# A minibinder on the TP901-1 family phage major tail protein

The surface that this binder covers on the TP901-1 family phage major tail protein is built mostly from strands and loops. It offers a hydrophobic patch of isoleucine, leucine and tryptophan, several acidic side chains and a lysine, and a second nonpolar stretch near the start of the chain. A helical minibinder of 74 residues meets it with its third and fourth helices and the adjoining loops.

Target sequence, which may be one domain of the protein: MAILTANGVALPAPVSIKTDDEIIWSSNTGRVANGDMEGDVVKEKKTLTIEWGILQNTEMEKIENNVIAGYFPLIFDGGGGAGFTIESYRGTLSEEHIGTLDDDIYWYKKATVKIVQK

Starting binder: SLEALFREIAERLKRFVRKKFPEKEAEERIEQMRSGSIGAMMRVFSEARNKARNISNEEFLMINDLLFEYLDRM

The two are predicted to dock like this:
Amino acid sequence: MAILTANGVALPAPVSIKTDDEIIWSSNTGRVANGDMEGDVVKEKKTLTIEWGILQNTEMEKIENNVIAGYFPLIFDGGGGAGFTIESYRGTLSEEHIGTLDDDIYWYKKATVKIVQK
Amino acid sequence: SLEALFREIAERLKRFVRKKFPEKEAEERIEQMRSGSIGAMMRVFSEARNKARNISNEEFLMINDLLFEYLDRM
């Protein structure tokens, strides 16, 4: 069971996942004359910052092919009841290369991406 | 030395593989690493990592860090 699934495909196991939950307030939100905060919460919006360590090309392809430009579903399943599903888009996918080794497989040292809830 | 670092990585990976694979499959992967090939070791690591459910698995992270060190010195 994979901890991250994008577009229905299990991603390689990451080394780090950071989740930020941002509260999105309506534009009419602000302090009023008595100093209280007034306004409406529109929603909570998740942003995931994900890092992978060493990956072979076939694993990087799973990331590239499923963490796509545009919108895609992301499932987090941490086990023990921890998890969520979001409709999401990604920021820059950063990839640090190693290259081929003695078995003609192309390796990567690190990959990083930010995935943002729609 | 690089030889000593390789052996340390291999021993840790052997233990990790035994935790993540059924006994027969684990021994097959351990046998692949006996060639002394860094590529074989990296492939075995990749396969074992993909069995992991928990990103905070201490052994996985340790092996990943040691591989970074080996690759930097290679």

All structures and outcomes described here are computed predictions, not laboratory measurements. Each variant is compared with the parent sequence, meaning the best design up to that point, and every mutation is in the binder.

## G39W and F68D

Predicted affinity for the target falls after G39W and F68D. In helix 3, binder G39 makes a backbone hydrogen bond to target D102. Tryptophan instead rests against target L101 and D102, and binder S37 also loses its bond to D102. In helix 4, F68D trades packing against target I54 and K109 for a salt bridge to that lysine. Either the lost hydrogen bonds or the lost nonpolar cover could explain the result, and neither mutation is kept.

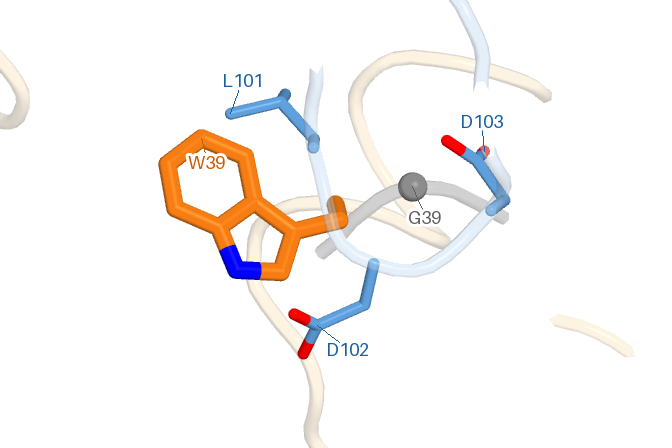
G39W beside target L101, D102 and D103, with the old side chain in gray, the new one in orange and target residues in blue. Each close-up shows one of several predicted models, with close polar atoms joined by dashes; the description keeps to bonds found in a majority of the models.

## E27R and F60W

The E27R and F60W changes seem to do little to predicted binding. Binder position 27, in helix 2, has no lasting contact with the target under either charge. At position 60, in helix 4, tryptophan lies against target V15 as phenylalanine does, so the larger ring finds no new partner. The parent sequence stays.

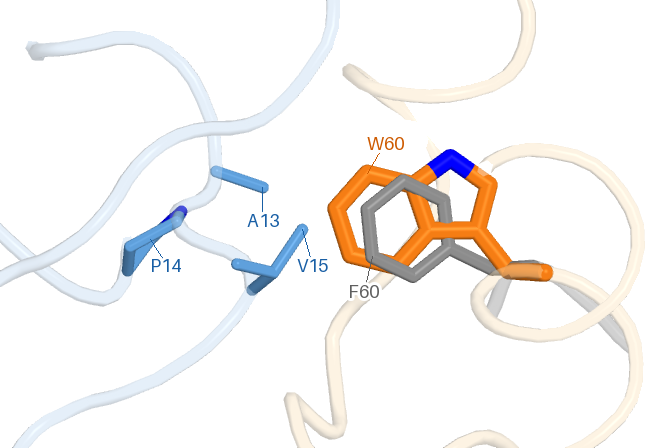
F60W with target A13, P14 and V15.

## M41L and F68D

As modelled, M41L with F68D is of little consequence for binding. Binder position 41, in helix 3, makes no consistent target contact before or after. Aspartate 68 now only grazes target I54 and K109, which suggests that the phenylalanine ring is dispensable. It also casts suspicion on G39W in the earlier pair, although that mutation is not tested alone. The parent is retained.

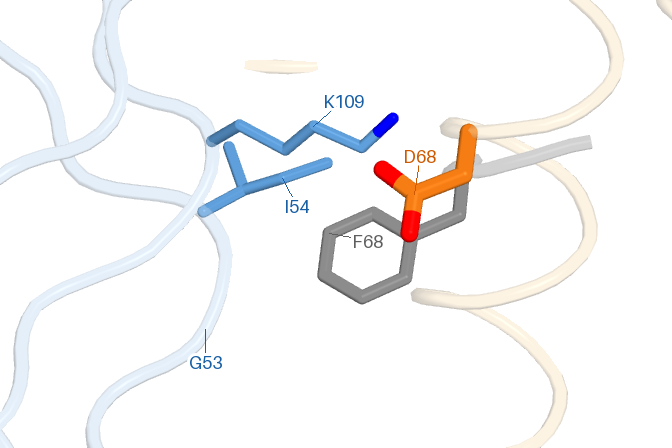
F68D near target G53, I54 and K109.

## M42L and N64H

Toward this target, M42L with N64H is predicted to be about neutral. Binder M42 reaches from helix 3 across target I54, L101 and W107, whereas the shorter leucine misses L101. In helix 4, N64H gives up a hydrogen bond to the backbone of target I54 and leans on target V15. A new bond from binder N50 to the backbone of target A13 may offset some of the losses. Neither mutation is adopted.

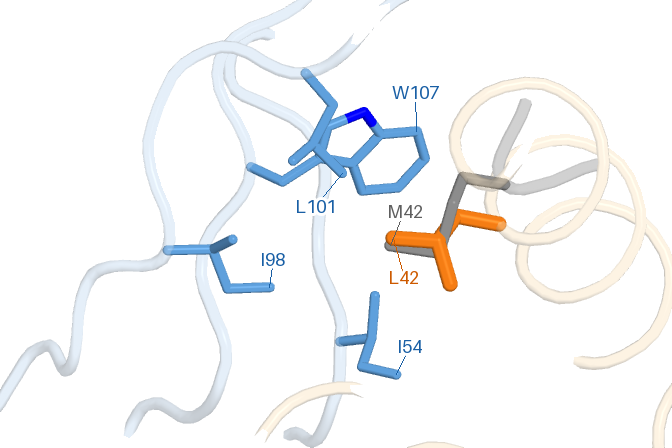
M42L among target I54, I98, L101 and W107.

## A40R and S46H

If A40R and S46H are made, the binder is expected to bind the target worse. Both lie in helix 3. Arginine 40, like alanine, only brushes target D103, so its charge yields no salt bridge. Binder S46 hydrogen-bonds to target Q56 and E59 and touches W107. Histidine contacts all three but loses the bond to Q56. The ring may be too bulky for this polar site, though the arginine cannot be excluded as a cause. Both mutations are dropped.

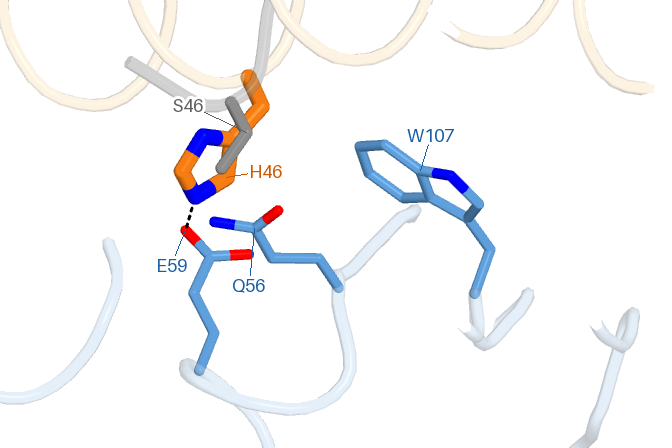
S46H with target Q56, E59 and W107.

## F68V and L71V

The modelled interaction of the F68V and L71V variant gains strength over the parent sequence. Valine 68 preserves the contacts with target I54 and K109. One turn along helix 4, leucine 71 only skims target I54, I98 and L101, whereas valine settles against I98. Binder F45 also comes into contact with target I54. Smaller side chains plausibly let the helices sit closer to the hydrophobic patch. The two mutations enter the parent sequence together.

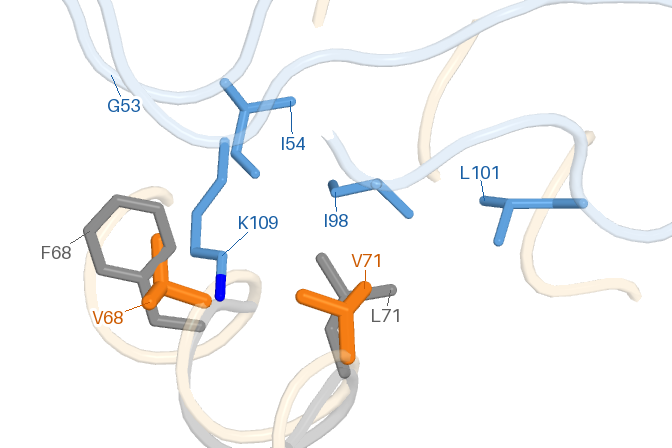
F68V and L71V facing target G53, I54, I98, L101 and K109.

## N50H and D72N

Computed affinity is essentially unchanged after N50H and D72N. In the current parent, binder N50 of helix 3 has only marginal contact with target E59, and histidine finds no steady partner. In helix 4, D72N turns a salt bridge with target K109 into a hydrogen bond. A neutral acceptor apparently serves this lysine about as well as a carboxylate. The parent stands.

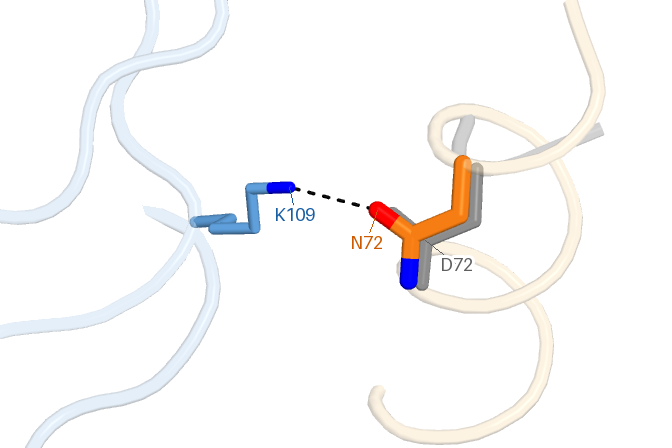
D72N beside target K109.

## S46T

The S46T change seems to help predicted binding. Threonine keeps the hydrogen bond to target Q56 and the contact with W107, and it packs against target E59 where serine makes a hydrogen bond. Because threonine adds a methyl group while retaining a hydroxyl, the likely benefit is a snugger fit at the edge of the hydrophobic patch. S46T is carried forward.

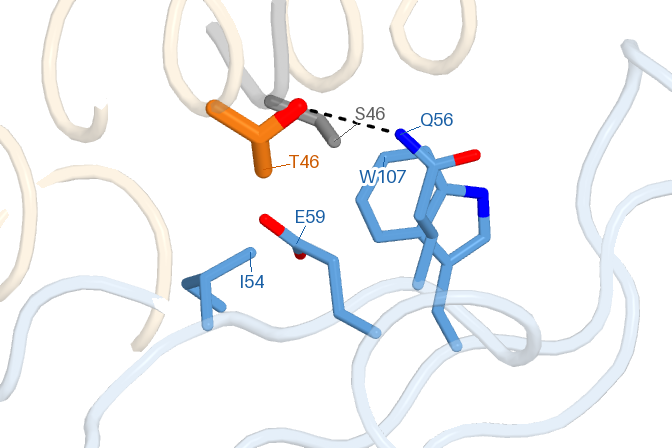
S46T surrounded by target I54, Q56, E59 and W107.

## I55P

Judged by the prediction, I55P is neither a gain nor a loss for binding. Binder I55, in the loop between helices 3 and 4, lies against target I3 and I17. Proline keeps I3 and exchanges I17 for V15. One nonpolar contact appears to substitute for another, and the parent keeps its isoleucine.

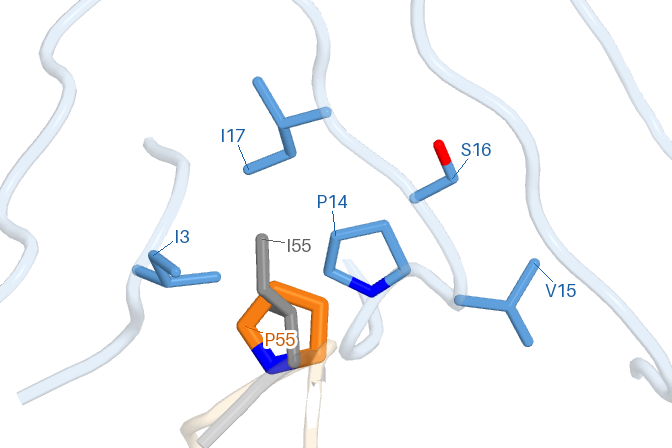
I55P with target I3, P14, V15, S16 and I17.

## I38W and M42L

For binding to the target, I38W with M42L is predicted to be strongly unfavorable. In the parent, binder I38 and M42, both in helix 3, touch target L101. Tryptophan 38 retains the backbone hydrogen bond to target D102, and leucine 42 retains target I54 and W107, but neither meets L101. Since M42L is tolerated in an earlier background, the cause may be the bulky indole or the uncovering of L101 from both positions at once. The pair is rejected.

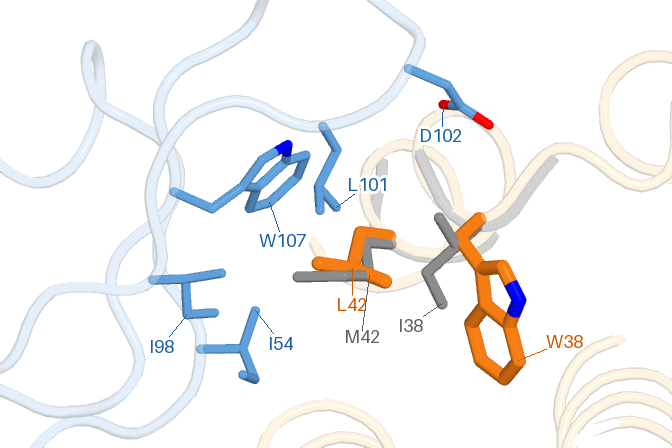
M42L and I38W near target I54, I98, L101, D102 and W107.

## R53G and I55P

With R53G and I55P, the binder is expected to bind about equally well. Binder R53, in the loop after helix 3, hydrogen-bonds to the backbone of target M1 and D77 and forms a salt bridge with D77. Glycine gives all of this up, while proline 55 rests on target I3, P14 and V15. The arginine's polar contacts may be worth little once the costs of shedding water and fixing a flexible side chain are paid. The parent is unchanged.

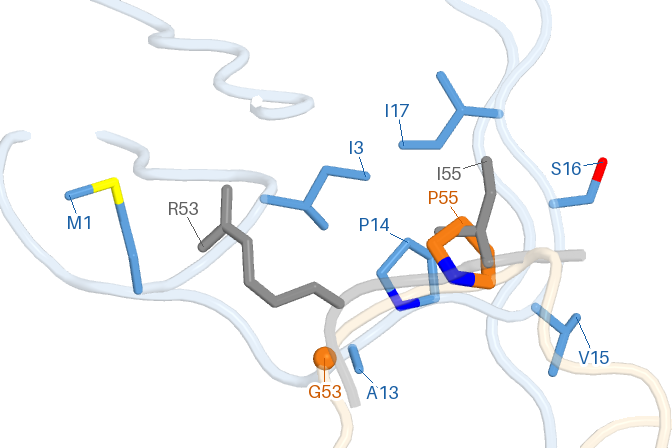
I55P and R53G with target M1, I3 and the stretch from A13 to I17.

## M42I and N64H

The computed interaction of the M42I and N64H variant is far weaker than that of the parent sequence. Isoleucine 42 keeps only target W107, losing I54 and L101. Histidine 64 touches target G53 in place of the hydrogen bond to the I54 backbone. Binder I38 also leaves target L101, and binder T46 leaves target Q56 and E59. N64H is tolerated earlier alongside leucine 42, so a beta-branched side chain at 42 may unseat helix 3, but the backgrounds differ and the cause is not isolated. Neither mutation is kept.

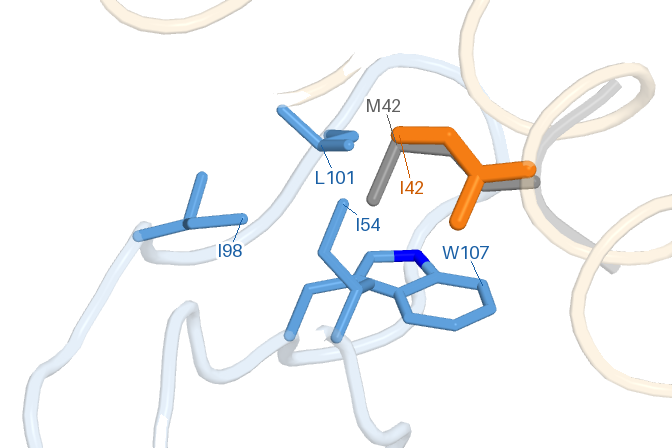
M42I among target I54, I98, L101 and W107.

## R53Y

Predicted affinity stays about the same after R53Y. In the binder loop, tyrosine preserves the packing and backbone hydrogen bond with target M1 but loses the interactions with target D77. This single mutation supports the inference that the salt bridge contributes little. Arginine remains in the parent.

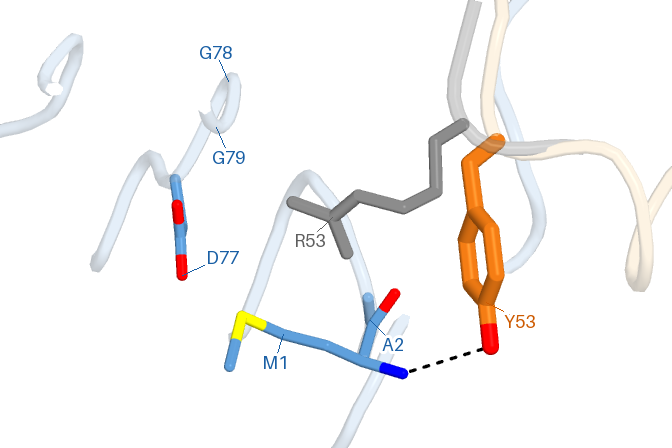
R53Y beside target M1, A2, D77, G78 and G79.

## R49F

The R49F change seems to make little difference to modelled binding. From helix 3, binder R49 touches target A13, bonds to the backbone of target I54 and pairs with target E59. Phenylalanine lies on target A13, P14 and V15 instead. Binder T46 loses target Q56 and E59, while both it and binder N64 gain packing against target I54. Nonpolar contact apparently compensates for the lost polar network, and the parent keeps R49.

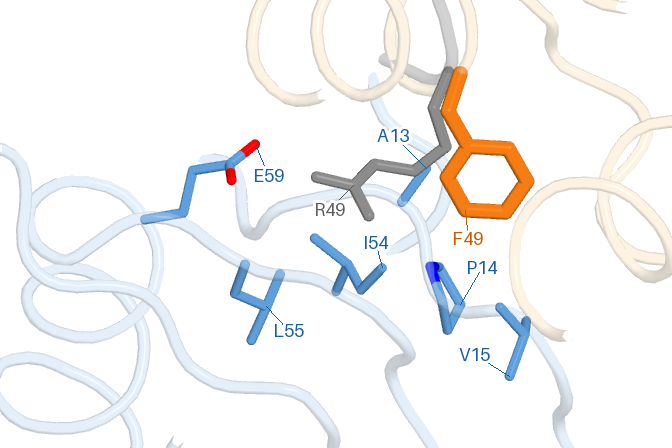
R49F with target A13, P14, V15, I54, L55 and E59.

## T46V

On the computed evidence, T46V is neutral for binding. Valine has nearly the shape of threonine, with a methyl in place of the hydroxyl. It stays against target E59 and W107 but cannot hydrogen-bond to target Q56. Taken with the predicted gain from serine to threonine, this suggests that a small branched shape matters more here than the bond. Threonine is retained.

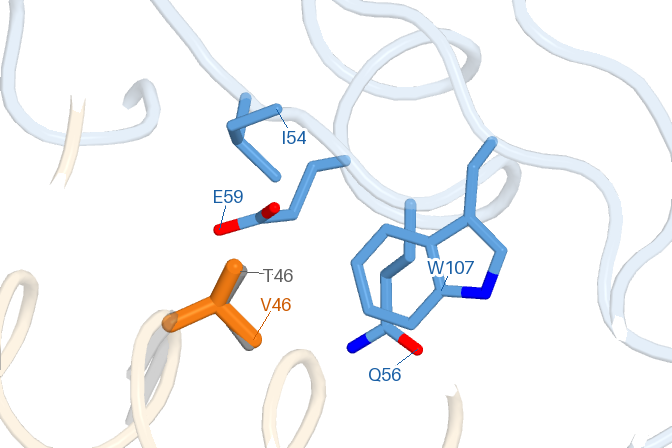
T46V surrounded by target I54, Q56, E59 and W107.

## S37E and L61W

Against this target, S37E with L61W is predicted to be unfavorable. Binder S37, in the loop before helix 3, hydrogen-bonds to target D102. Glutamate puts a negative charge next to that carboxylate, and binder I38 loses its hold on target L101. In helix 4, tryptophan 61 keeps leucine's contact with target V15 and adds a bond to its backbone. Charge repulsion is a plausible explanation, though the two effects are not separated. Both mutations are set aside.

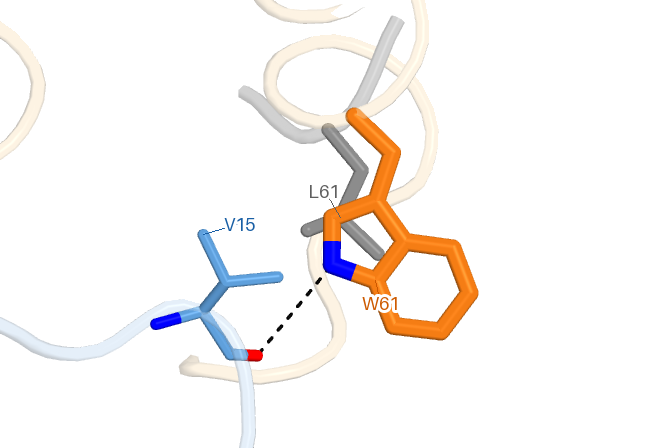
L61W beside target V15.

## L61I

If L61I is made, the binder is expected to bind much as before. Leucine 61 rests on target V15, whereas isoleucine scarcely reaches it. That loosening this contact costs so little suggests it is a minor part of the interface. The parent keeps leucine.

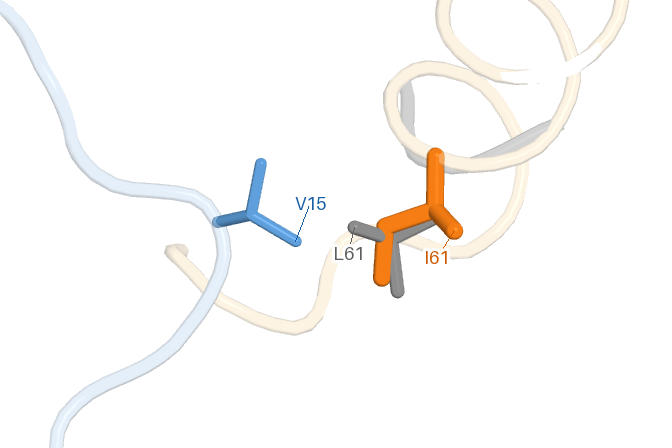
L61I beside target V15.

## L67F and V71E

The predicted interaction of the L67F and V71E variant loses strength against the parent sequence. Both positions are in helix 4. Phenylalanine 67 contacts target I54 as leucine does, while glutamate 71 lies against target I98 and L101. Binder I38 loses target L101, and binder V68 loses target K109. A carboxylate is costly to place against nonpolar side chains, and the larger ring could also crowd the helix, so either may contribute. Neither is carried forward.

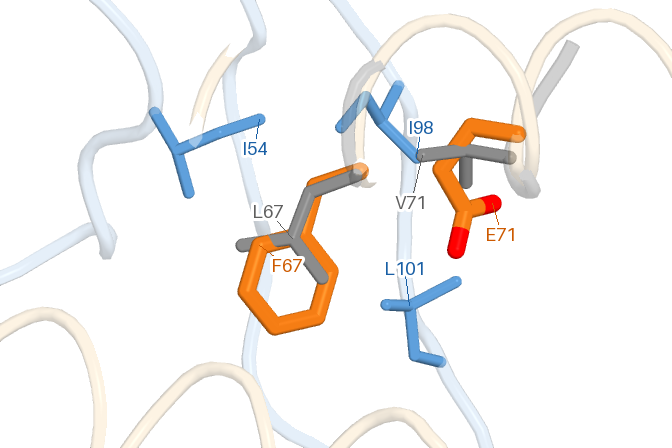
V71E and L67F facing target I54, I98 and L101.

## A52D and F60I

Predicted affinity improves after A52D and F60I. In the binder loop, alanine 52 only grazes target A13, and aspartate is similarly marginal near target I3 and A13. In helix 4, F60I removes a contact with target V15, which binder I55 now touches, and binder R49 loses target A13. These contacts do not explain the gain. Both mutations join the parent sequence.

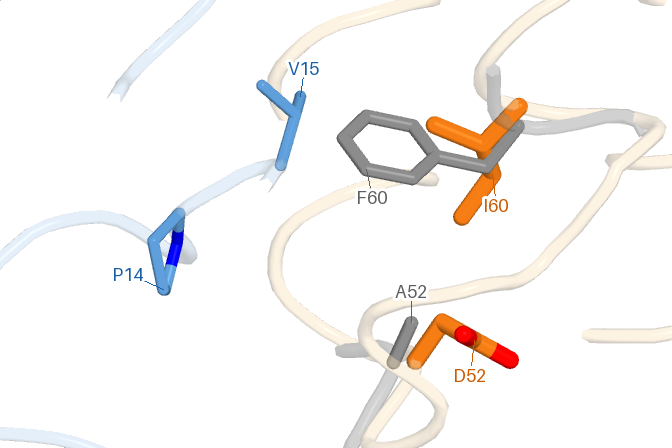
A52D and F60I near target P14 and V15.

## The design with S46T, A52D, F60I, F68V and L71V

The best design overall carries these five mutations. It is predicted to bind far better than the starting binder, and its interface is modelled with confidence.

Final binder: SLEALFREIAERLKRFVRKKFPEKEAEERIEQMRSGSIGAMMRVFTEARNKDRNISNEEILMINDLLVEYVDRM

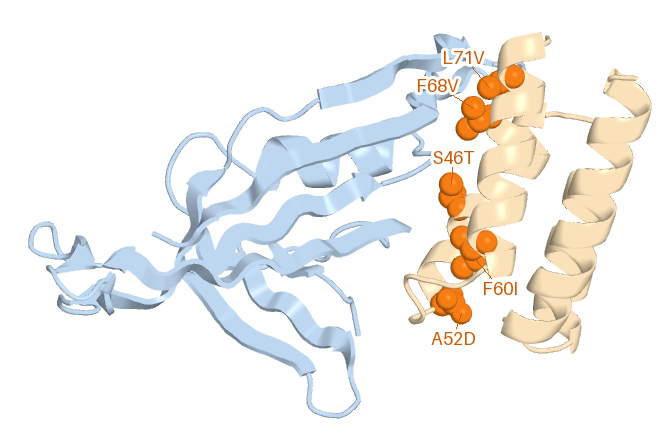
The whole final complex, with the target in pale blue, the binder in pale orange and side chains that differ from the start as orange spheres.

## What this target wants from a binder

The predictions favor close nonpolar cover of target I54, I98, L101 and W107. Helix 3 supplies it through isoleucine at binder position 38 and a long, flexible methionine at 42. Helix 4 supplies it through leucine at 67 and compact valines at 68 and 71. At the rim, binder position 46 does best with a small branched residue, either threonine or valine.

Around this core, the favored design has serine 37 and the backbone of residues 38 and 39 bonding to target D102, and asparagine 64 bonding to the backbone of target I54. Binder R43, R49 and D72 pair with target D103, E59 and K109 respectively, though the charges at 49 and 72 appear replaceable. Binder positions 53, 55 and 61 also tolerate change, and aspartate 52 with isoleucine 60 is favored as a pair.

The features to avoid are inferred from paired mutations and so are less certain. They are bulky rings at binder positions 38, 39 and 46, beta branching at 42, and a negative charge at 37 or 71. Both of the largest predicted losses withdraw binder residues 38 and 42 from target L101 together, so the predictions favor keeping that leucine covered.